User: A lone tryptophan sits on a strand of this site, among tyrosines, aliphatic side chains and acidic loops. The target is a bacterial hotdog fold thioesterase: MVQTIGIEYTAIGDDYLTAIMPVDRRTKQPAGLLHGGASVALAETLGSVASYLCVDAQQYDCVGLEINASHLRAVREGTVRGTARPIKLGKRMHVWEIKISDDRQRLVCVSRLTVAVVPKNNHNT

The starting minibinder has 81 residues: MSEEERDEEEVERFYERIMRLMDILEERFGVRFDEEEVRMYELALRAYRETRSRLALRGLKNGVQELIDLLDRLERRRRRR

Modelled complex:
Amino acid sequence: MVQTIGIEYTAIGDDYLTAIMPVDRRTKQPAGLLHGGASVALAETLGSVASYLCVDAQQYDCVGLEINASHLRAVREGTVRGTARPIKLGKRMHVWEIKISDDRQRLVCVSRLTVAVVPKNNHNT
Amino acid sequence: MSEEERDEEEVERFYERIMRLMDILEERFGVRFDEEEVRMYELALRAYRETRSRLALRGLKNGVQELIDLLDRLERRRRRR
């Protein structure tokens, strides 16, 4: 999915993750606008990977439970940039806010992703 | 040696180990790695060098552990006949 629609990570901070995604044939709906589903794919990718970066992956899995999104602005061309920032980083649950903006920094989509942090079964031989 | 210098050396070693493990997995088991996955490790190294990002360090450490786990699984399958 990430390579297919051109998501490229651009920044990893102490508690945030940023990526860009092109607005082109891979991410547009037939009417020539950025597809809302592509925005959701960017948002879920950002929050899921951010959760992975917050845990010891040898001990924990991160499983997406629920995502919502509000589409606030149409985009016809260029790139969009998304940043996932934590609302909550609990032991068993992460909640991320993902804000996606256009290249004029106007808000395009706001999303909230809930991720379950589940212990791996490390007792397999 | 300062904590930051130790962490820099550690991050460099994690990145080098990731690249070596990927080479081994490719050569011996035919595993193919997604270009974006490779770029993510490169970004993590750069992010740590520039900003000392703890997430970047965690990402590199996670990468080493996951590649070792993959290698172990594939080697056990080869030996199991």
């Amino acid at each position: 999915m990430v390579q297919t629609i051109g998501i490229e990570y651009t920044a990893i901070g102490d508690d945030y993750l940023t990526a860009i995604m092109p607005v082109d044939r891979r991410t547009k709906q037939p009417a020539g606008l950025l597809h809302g589903g592509a925005s959701v794919a960017l948002a879920e990718t950002l929050g899921s990977v951010a959760s992975y970066l917050c845990v010891d992956a040898q001990q924990y899995d991160c499983v997406g439970l629920e995502i919502n999104a509000s589409h606030l602005r149409a985009v016809r061309e260029g790139t969009v940039r998304g940043t996932a920032r934590p609302i909550k980083l609990g032991k068993r649950m992460h909640v991320w806010e993902i804000k996606i903006s256009d290249d004029r920094q106007r808000l395009v989509c706001v999303s909230r992703l809930t991720v379950a942090v589940v212990p791996k079964n490390n007792h397999n031989t | 040696m300062s904590e930051e210098e130790r962490d820099e050396e550690e991050v460099e070693r994690f990145y080098e180990r990731i690249m070596r493990l990927m080479d081994i997995l490719e050569e011996r088991f035919g595993v193919r790695f997604d270009e974006e996955e490779v770029r993510m490790y490169e970004l993590a190294l750069r992010a740590y060098r520039e900003t000392r990002s703890r997430l970047a360090l965690r990402g590199l450490k996670n990468g080493v552990q996951e590649l070792i786990d993959l290698l172990d699984r594939l080697e056990r399958r080869r030996r199991r006949r």

How does it sit there?

Expert: Binder helix 2 lies along target Y9 to I12, while helix 3 runs past target D14, L53 and Y52. All structures and changes in binding here are computed, not measured. Each trial alters the binder and is compared with the running best.

User: What does E to S at position 36 do? This helix 2 glutamate rests on target Y9 and hydrogen-bonds to its backbone.

Expert: It comes out far ahead in the prediction and becomes the running best. S36 only grazes target V2, Q3, I7 and Y9, and polar links to Q3 and D14 disappear elsewhere. These contacts don't explain the gain.

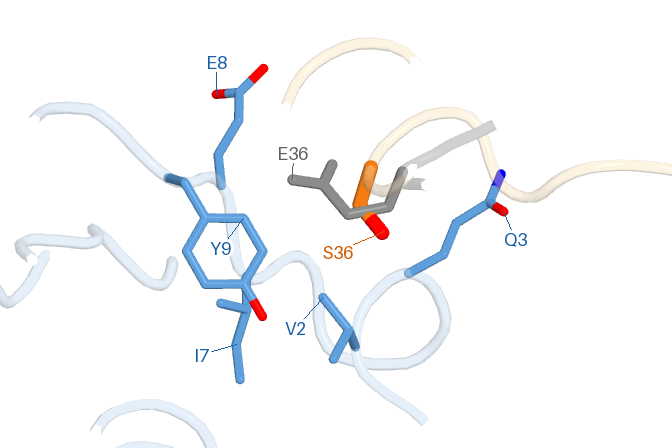
E to S at position 36 near target Q3 and Y9, with the old side chain gray, the new one orange and target residues blue. Each close-up shows one of several predicted models, with close polar atoms joined by dashes; some don't hold up in repeat predictions, and the text doesn't count them.

User: Next come S to Q at position 53 and E to D at 66. The loop serine hydrogen-bonds to the backbone of target G13, the glutamate to target Y52.

Expert: The pair falls far behind in the prediction, with no reliable placement. Glutamine may crowd the loop, but neither substitution is isolated.

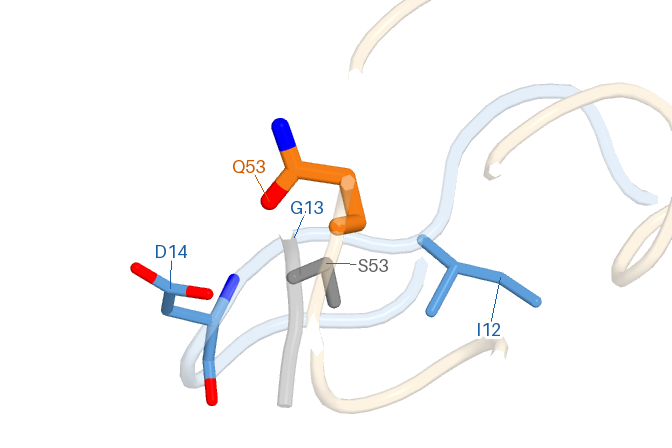
S to Q at position 53 beside target I12, G13 and D14.

User: And S to K at position 53 alone, replacing that same partner of target G13?

Expert: It is predicted to destabilize the complex greatly, leaving the pose uncertain. A long side chain probably fits poorly so close to the target backbone.

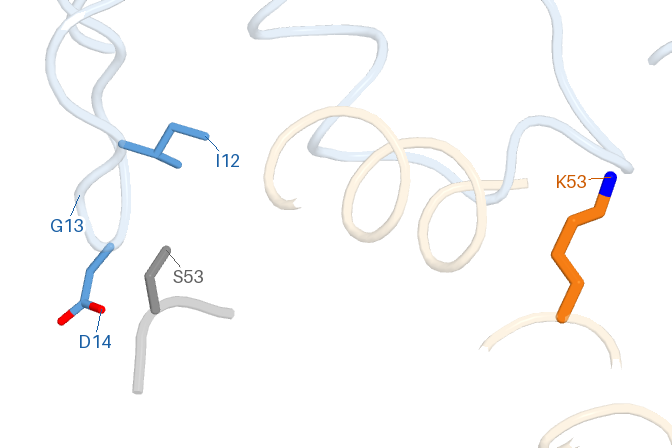
S to K at position 53, laid onto the earlier pose, near target I12 to D14.

User: What about E to K at position 35, L to Y at 43 and R to Y at 58? The originals respectively skim target Q3, cover Y9 to I12, and lean on L53 and V55.

Expert: This variant comes out far behind in the prediction, without a dependable pose. Tyrosine may be too bulky against the strand, though any of the three could be responsible.

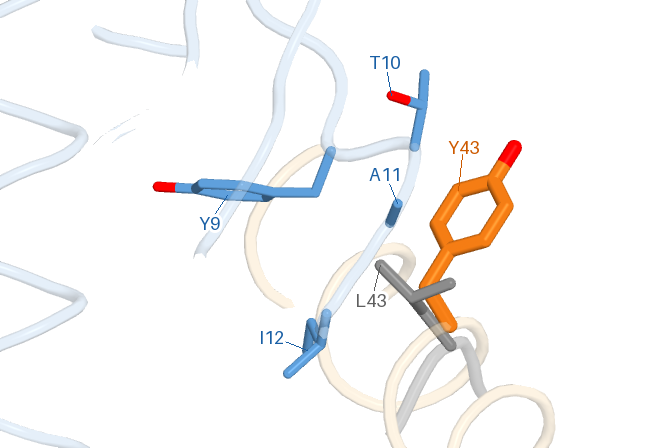
L to Y at position 43 over target Y9 to I12.

User: Take R to Q at position 52 and G to R at 59. The old residues lightly touch target D14 and L53, respectively.

Expert: Strong destabilization is predicted, and no convincing arrangement emerges. Possibly the glycine leaves helix 3 room that arginine takes away.

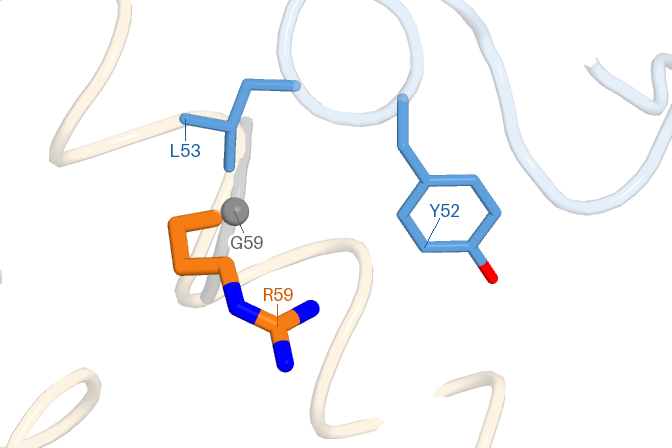
G to R at position 59 facing target Y52 and L53.

User: How about S to G at position 36, L to K at 43 and L to N at 55? The serine grazes target Y9, L43 covers the strand, and L55 nestles among target I12, D14, D15, L53 and C54.

Expert: The prediction puts this far behind, with no trustworthy pose. Making both leucines polar plausibly sacrifices hydrophobic packing.

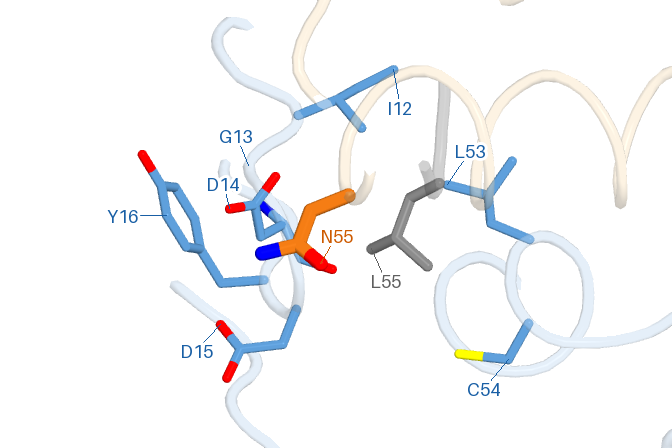
L to N at position 55, laid onto the earlier pose, among target I12, D14 and L53.

User: Suppose M to R at position 40 accompanies L to F at 43. Both originals contact target Y9 and I12.

Expert: Together they are predicted to destabilize the complex severely, and the binder has no clear placement. A charge on this greasy patch could be costly, as could the ring's bulk.

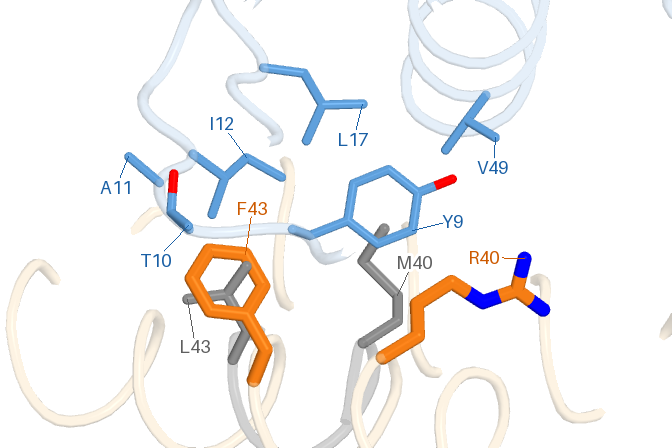
M to R at position 40 and L to F at 43 near target Y9 and I12.

User: Now M to F at position 40 and L to F at 55? The methionine lies on target Y9 and I12, the leucine between the D14 loop and L53.

Expert: These are predicted to stabilize the complex, and both carry forward. F40 adds target L53, while F55 additionally reaches G13, Y16, A50 and W96. The rings seem to fill hydrophobic space better, though their shares are unknown.

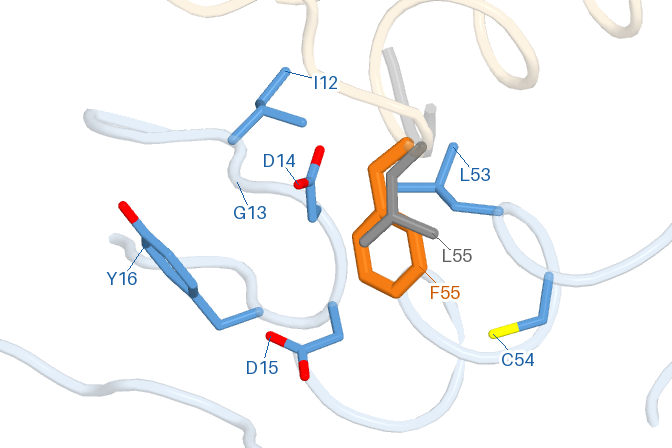
L to F at position 55 among target I12, Y16, L53 and C54.

User: What of A to K at position 47 with F to L at 55? The alanine brushes target I12, and the ring extends to W96.

Expert: They land far behind in the prediction. K47 merely skims target T10 to I12, and L55 loses I12, A50 and W96. A less filled pocket is one likely cause.

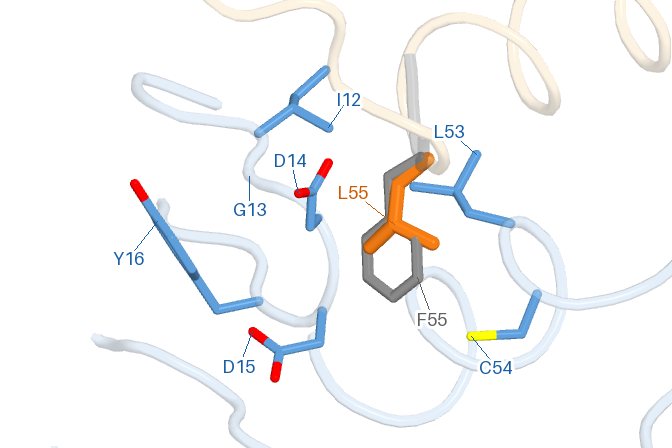
F to L at position 55 beside target Y16, L53 and C54.

User: Consider A to E at position 47, Q to S at 65 and E to D at 66. The originals brush target I12, rest on Q58 and hydrogen-bond to Y52, respectively.

Expert: The trio comes out ahead in the prediction and joins the running best. E47 lies against target A11 and I12 and hydrogen-bonds to the I12 backbone, while S65 and D66 keep their partners. The extra hold on the strand may help, but it isn't tested alone.

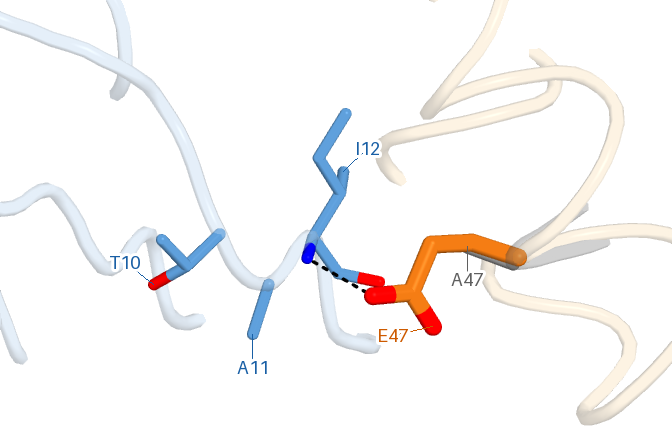
A to E at position 47 beside target T10, A11 and I12.

User: Then R to N at position 39, E to S at 47 and F to I at 55? R39 forms a salt bridge with target E8, E47 holds I12, and F55 fills the pocket.

Expert: A large destabilization is predicted. N39 has no lasting contact, S47 keeps the backbone bond but loses target A11, and I55 misses Y16, A50, C54 and W96. Lost charge pairing and packing probably both count.

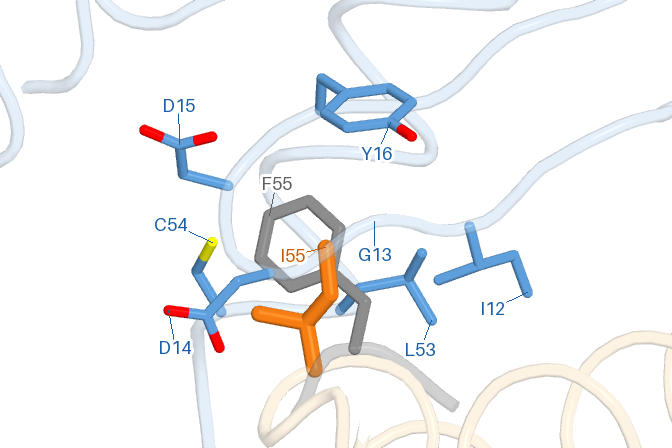
F to I at position 55 near target I12, D14 and L53.

User: Does R to Q at position 76 matter? This helix 3 arginine hydrogen-bonds to target T125.

Expert: Predicted stability is about unchanged, so the running best stays. Q76 finds no regular partner, suggesting that the bond to the target's last residue is worth little.

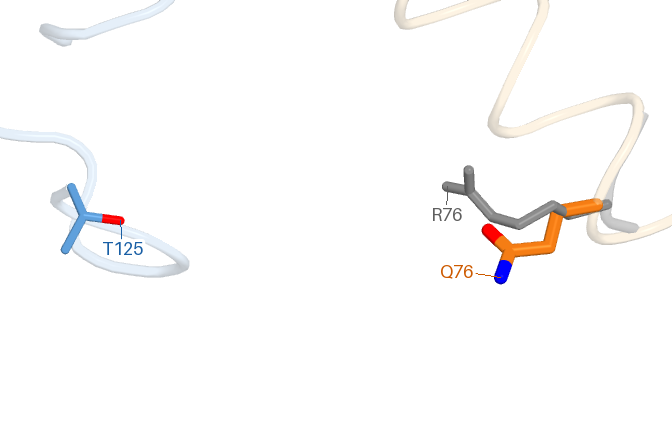
R to Q at position 76 near target T125.

User: And D to P at position 34, R to K at 54 and D to R at 72? D34 touches target Q3, R54 holds D14, and D72 has no persistent contact.

Expert: They come out roughly level in the prediction and aren't kept. The contacts persist, and R72 gains none. Position 54 bonds through its backbone, which may explain its tolerance of lysine.

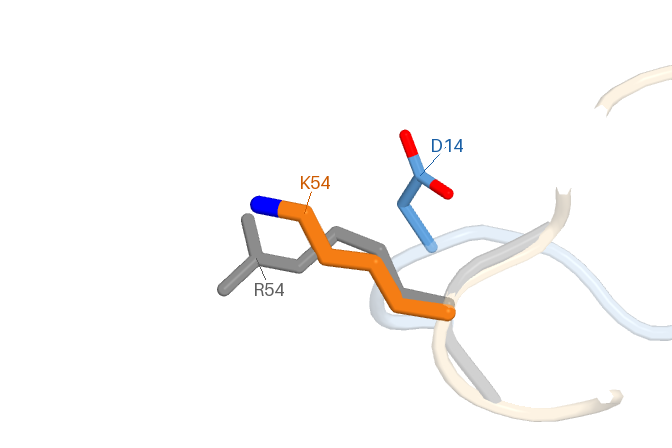
R to K at position 54 beside target D14.

User: What follows from E to A at position 47, R to Q at 58 and N to Q at 62? E47 holds target I12, R58 covers L53, V55 and D56, and N62 bonds to the backbones of Y52, V55 and A57.

Expert: The set is predicted to destabilize the complex. A47 and Q58 retain only glancing contacts, and Q62 loses target A57. The loss may be spread across both helices.

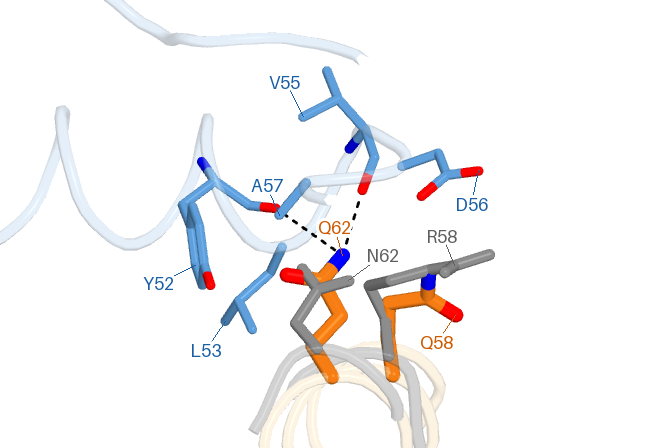
R to Q at position 58 and N to Q at 62 along target Y52 to A57.

User: How do L to M at position 43, S to N at 53 and F to L at 55 fare? The originals cover the target strand, bond to the I12 and G13 backbones, and reach W96.

Expert: They come out behind in the prediction. M43 and N53 preserve their contacts, but L55 loses target G13, Y16, A50 and W96, and binder R54 releases D14. Removing the ring again looks costly, despite a new salt bridge from binder R58 to target D56.

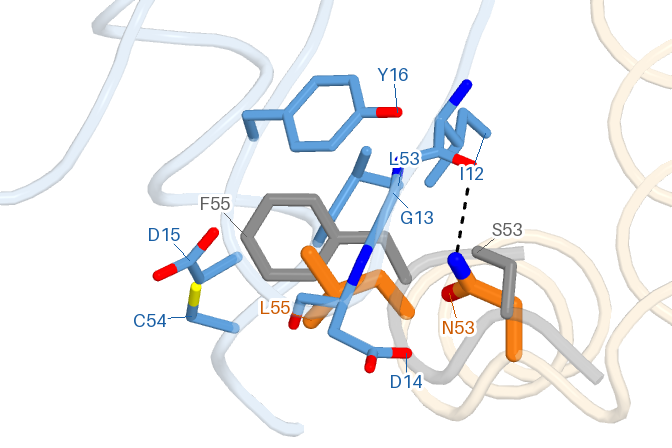
S to N at position 53 and F to L at 55 around target I12 to Y16.

User: What about S to Y at position 53, A to F at 56 and D to W at 66? The serine bonds to target I12 and G13, the alanine grazes I12, and the aspartate bonds to Y52.

Expert: The prediction leaves this far behind, with its pose unresolved. Three large rings may overcrowd places held by small residues.

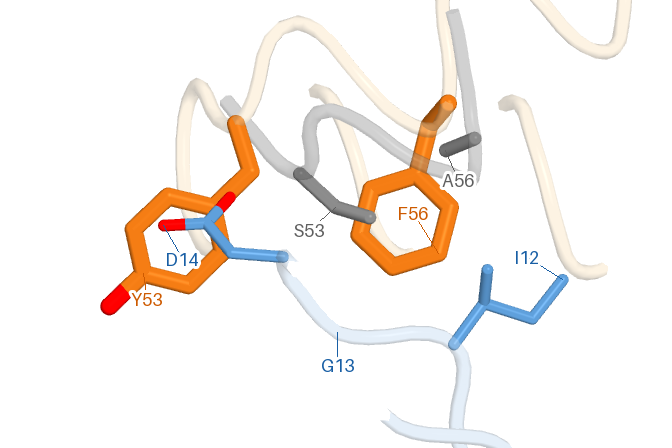
S to Y at position 53 and A to F at 56, laid onto the earlier pose, near target I12 to D14.

User: And G to W at position 59 with R to Q at 76? The glycine just meets target L53, and the arginine bonds to T125.

Expert: They are predicted to destabilize the complex sharply. W59 presses on target Y52 and L53, while binder F40, E47 and R58 each lose a contact. Since Q76 alone is neutral, tryptophan probably does the damage by displacing its neighbours.

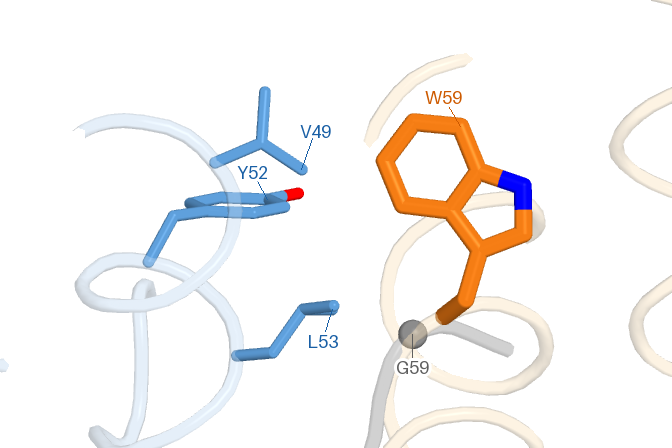
G to W at position 59 against target V49, Y52 and L53.

User: What does L to F at position 43 do alone, where leucine covers target Y9 to I12?

Expert: It comes out behind in the prediction. F43 touches the same residues, but binder E47 loses target A11, so the ring may disturb the fit along the strand.

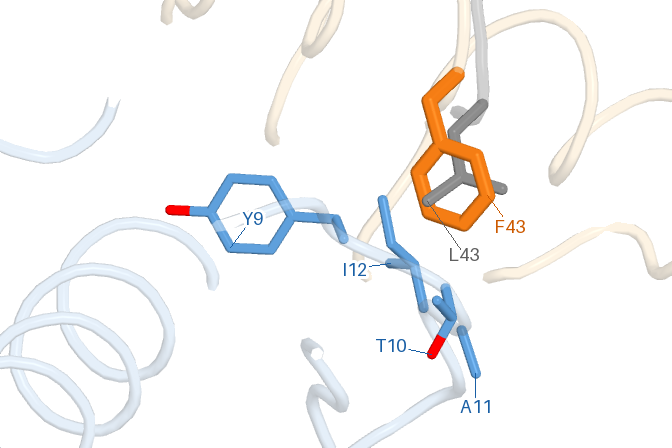
L to F at position 43 over target Y9 to I12.

User: Which design is best overall, and what does this target want?

Expert: The design carrying S36, F40, E47, F55, S65 and D66 comes out far ahead of the start in the prediction, with a confidently modelled interface: MSEEERDEEEVERFYERIMRLMDILEERFGVRFDESEVRFYELALREYRETRSRFALRGLKNGVSDLIDLLDRLERRRRRR

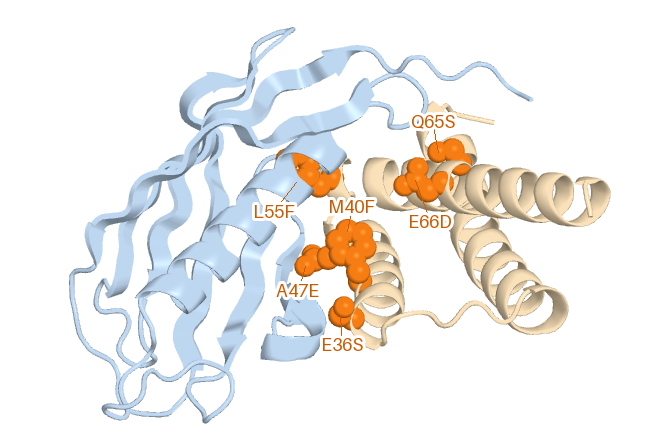
The whole final complex, with the target pale blue, the binder pale orange and side chains that differ from the start as orange spheres.

The predictions favor a hydrophobic centre: binder F55 in the pocket lined by target Y16, A50, L53, C54 and W96, F40 bridging Y9, I12 and L53, and L43 along the strand. Around it they favor polar residues bonding to target backbone, namely E47, S53 and N62, plus R39 paired with target E8 and R58 over L53 and V55. Much of this evidence comes from combined substitutions.

Serine is favored over glutamate at binder position 36, while 34, 54, 72 and 76 appear tolerant. The predictions argue against long or bulky side chains at 53 and 59, rings at 43, charges in the hydrophobic centre, and anything smaller than phenylalanine at 55.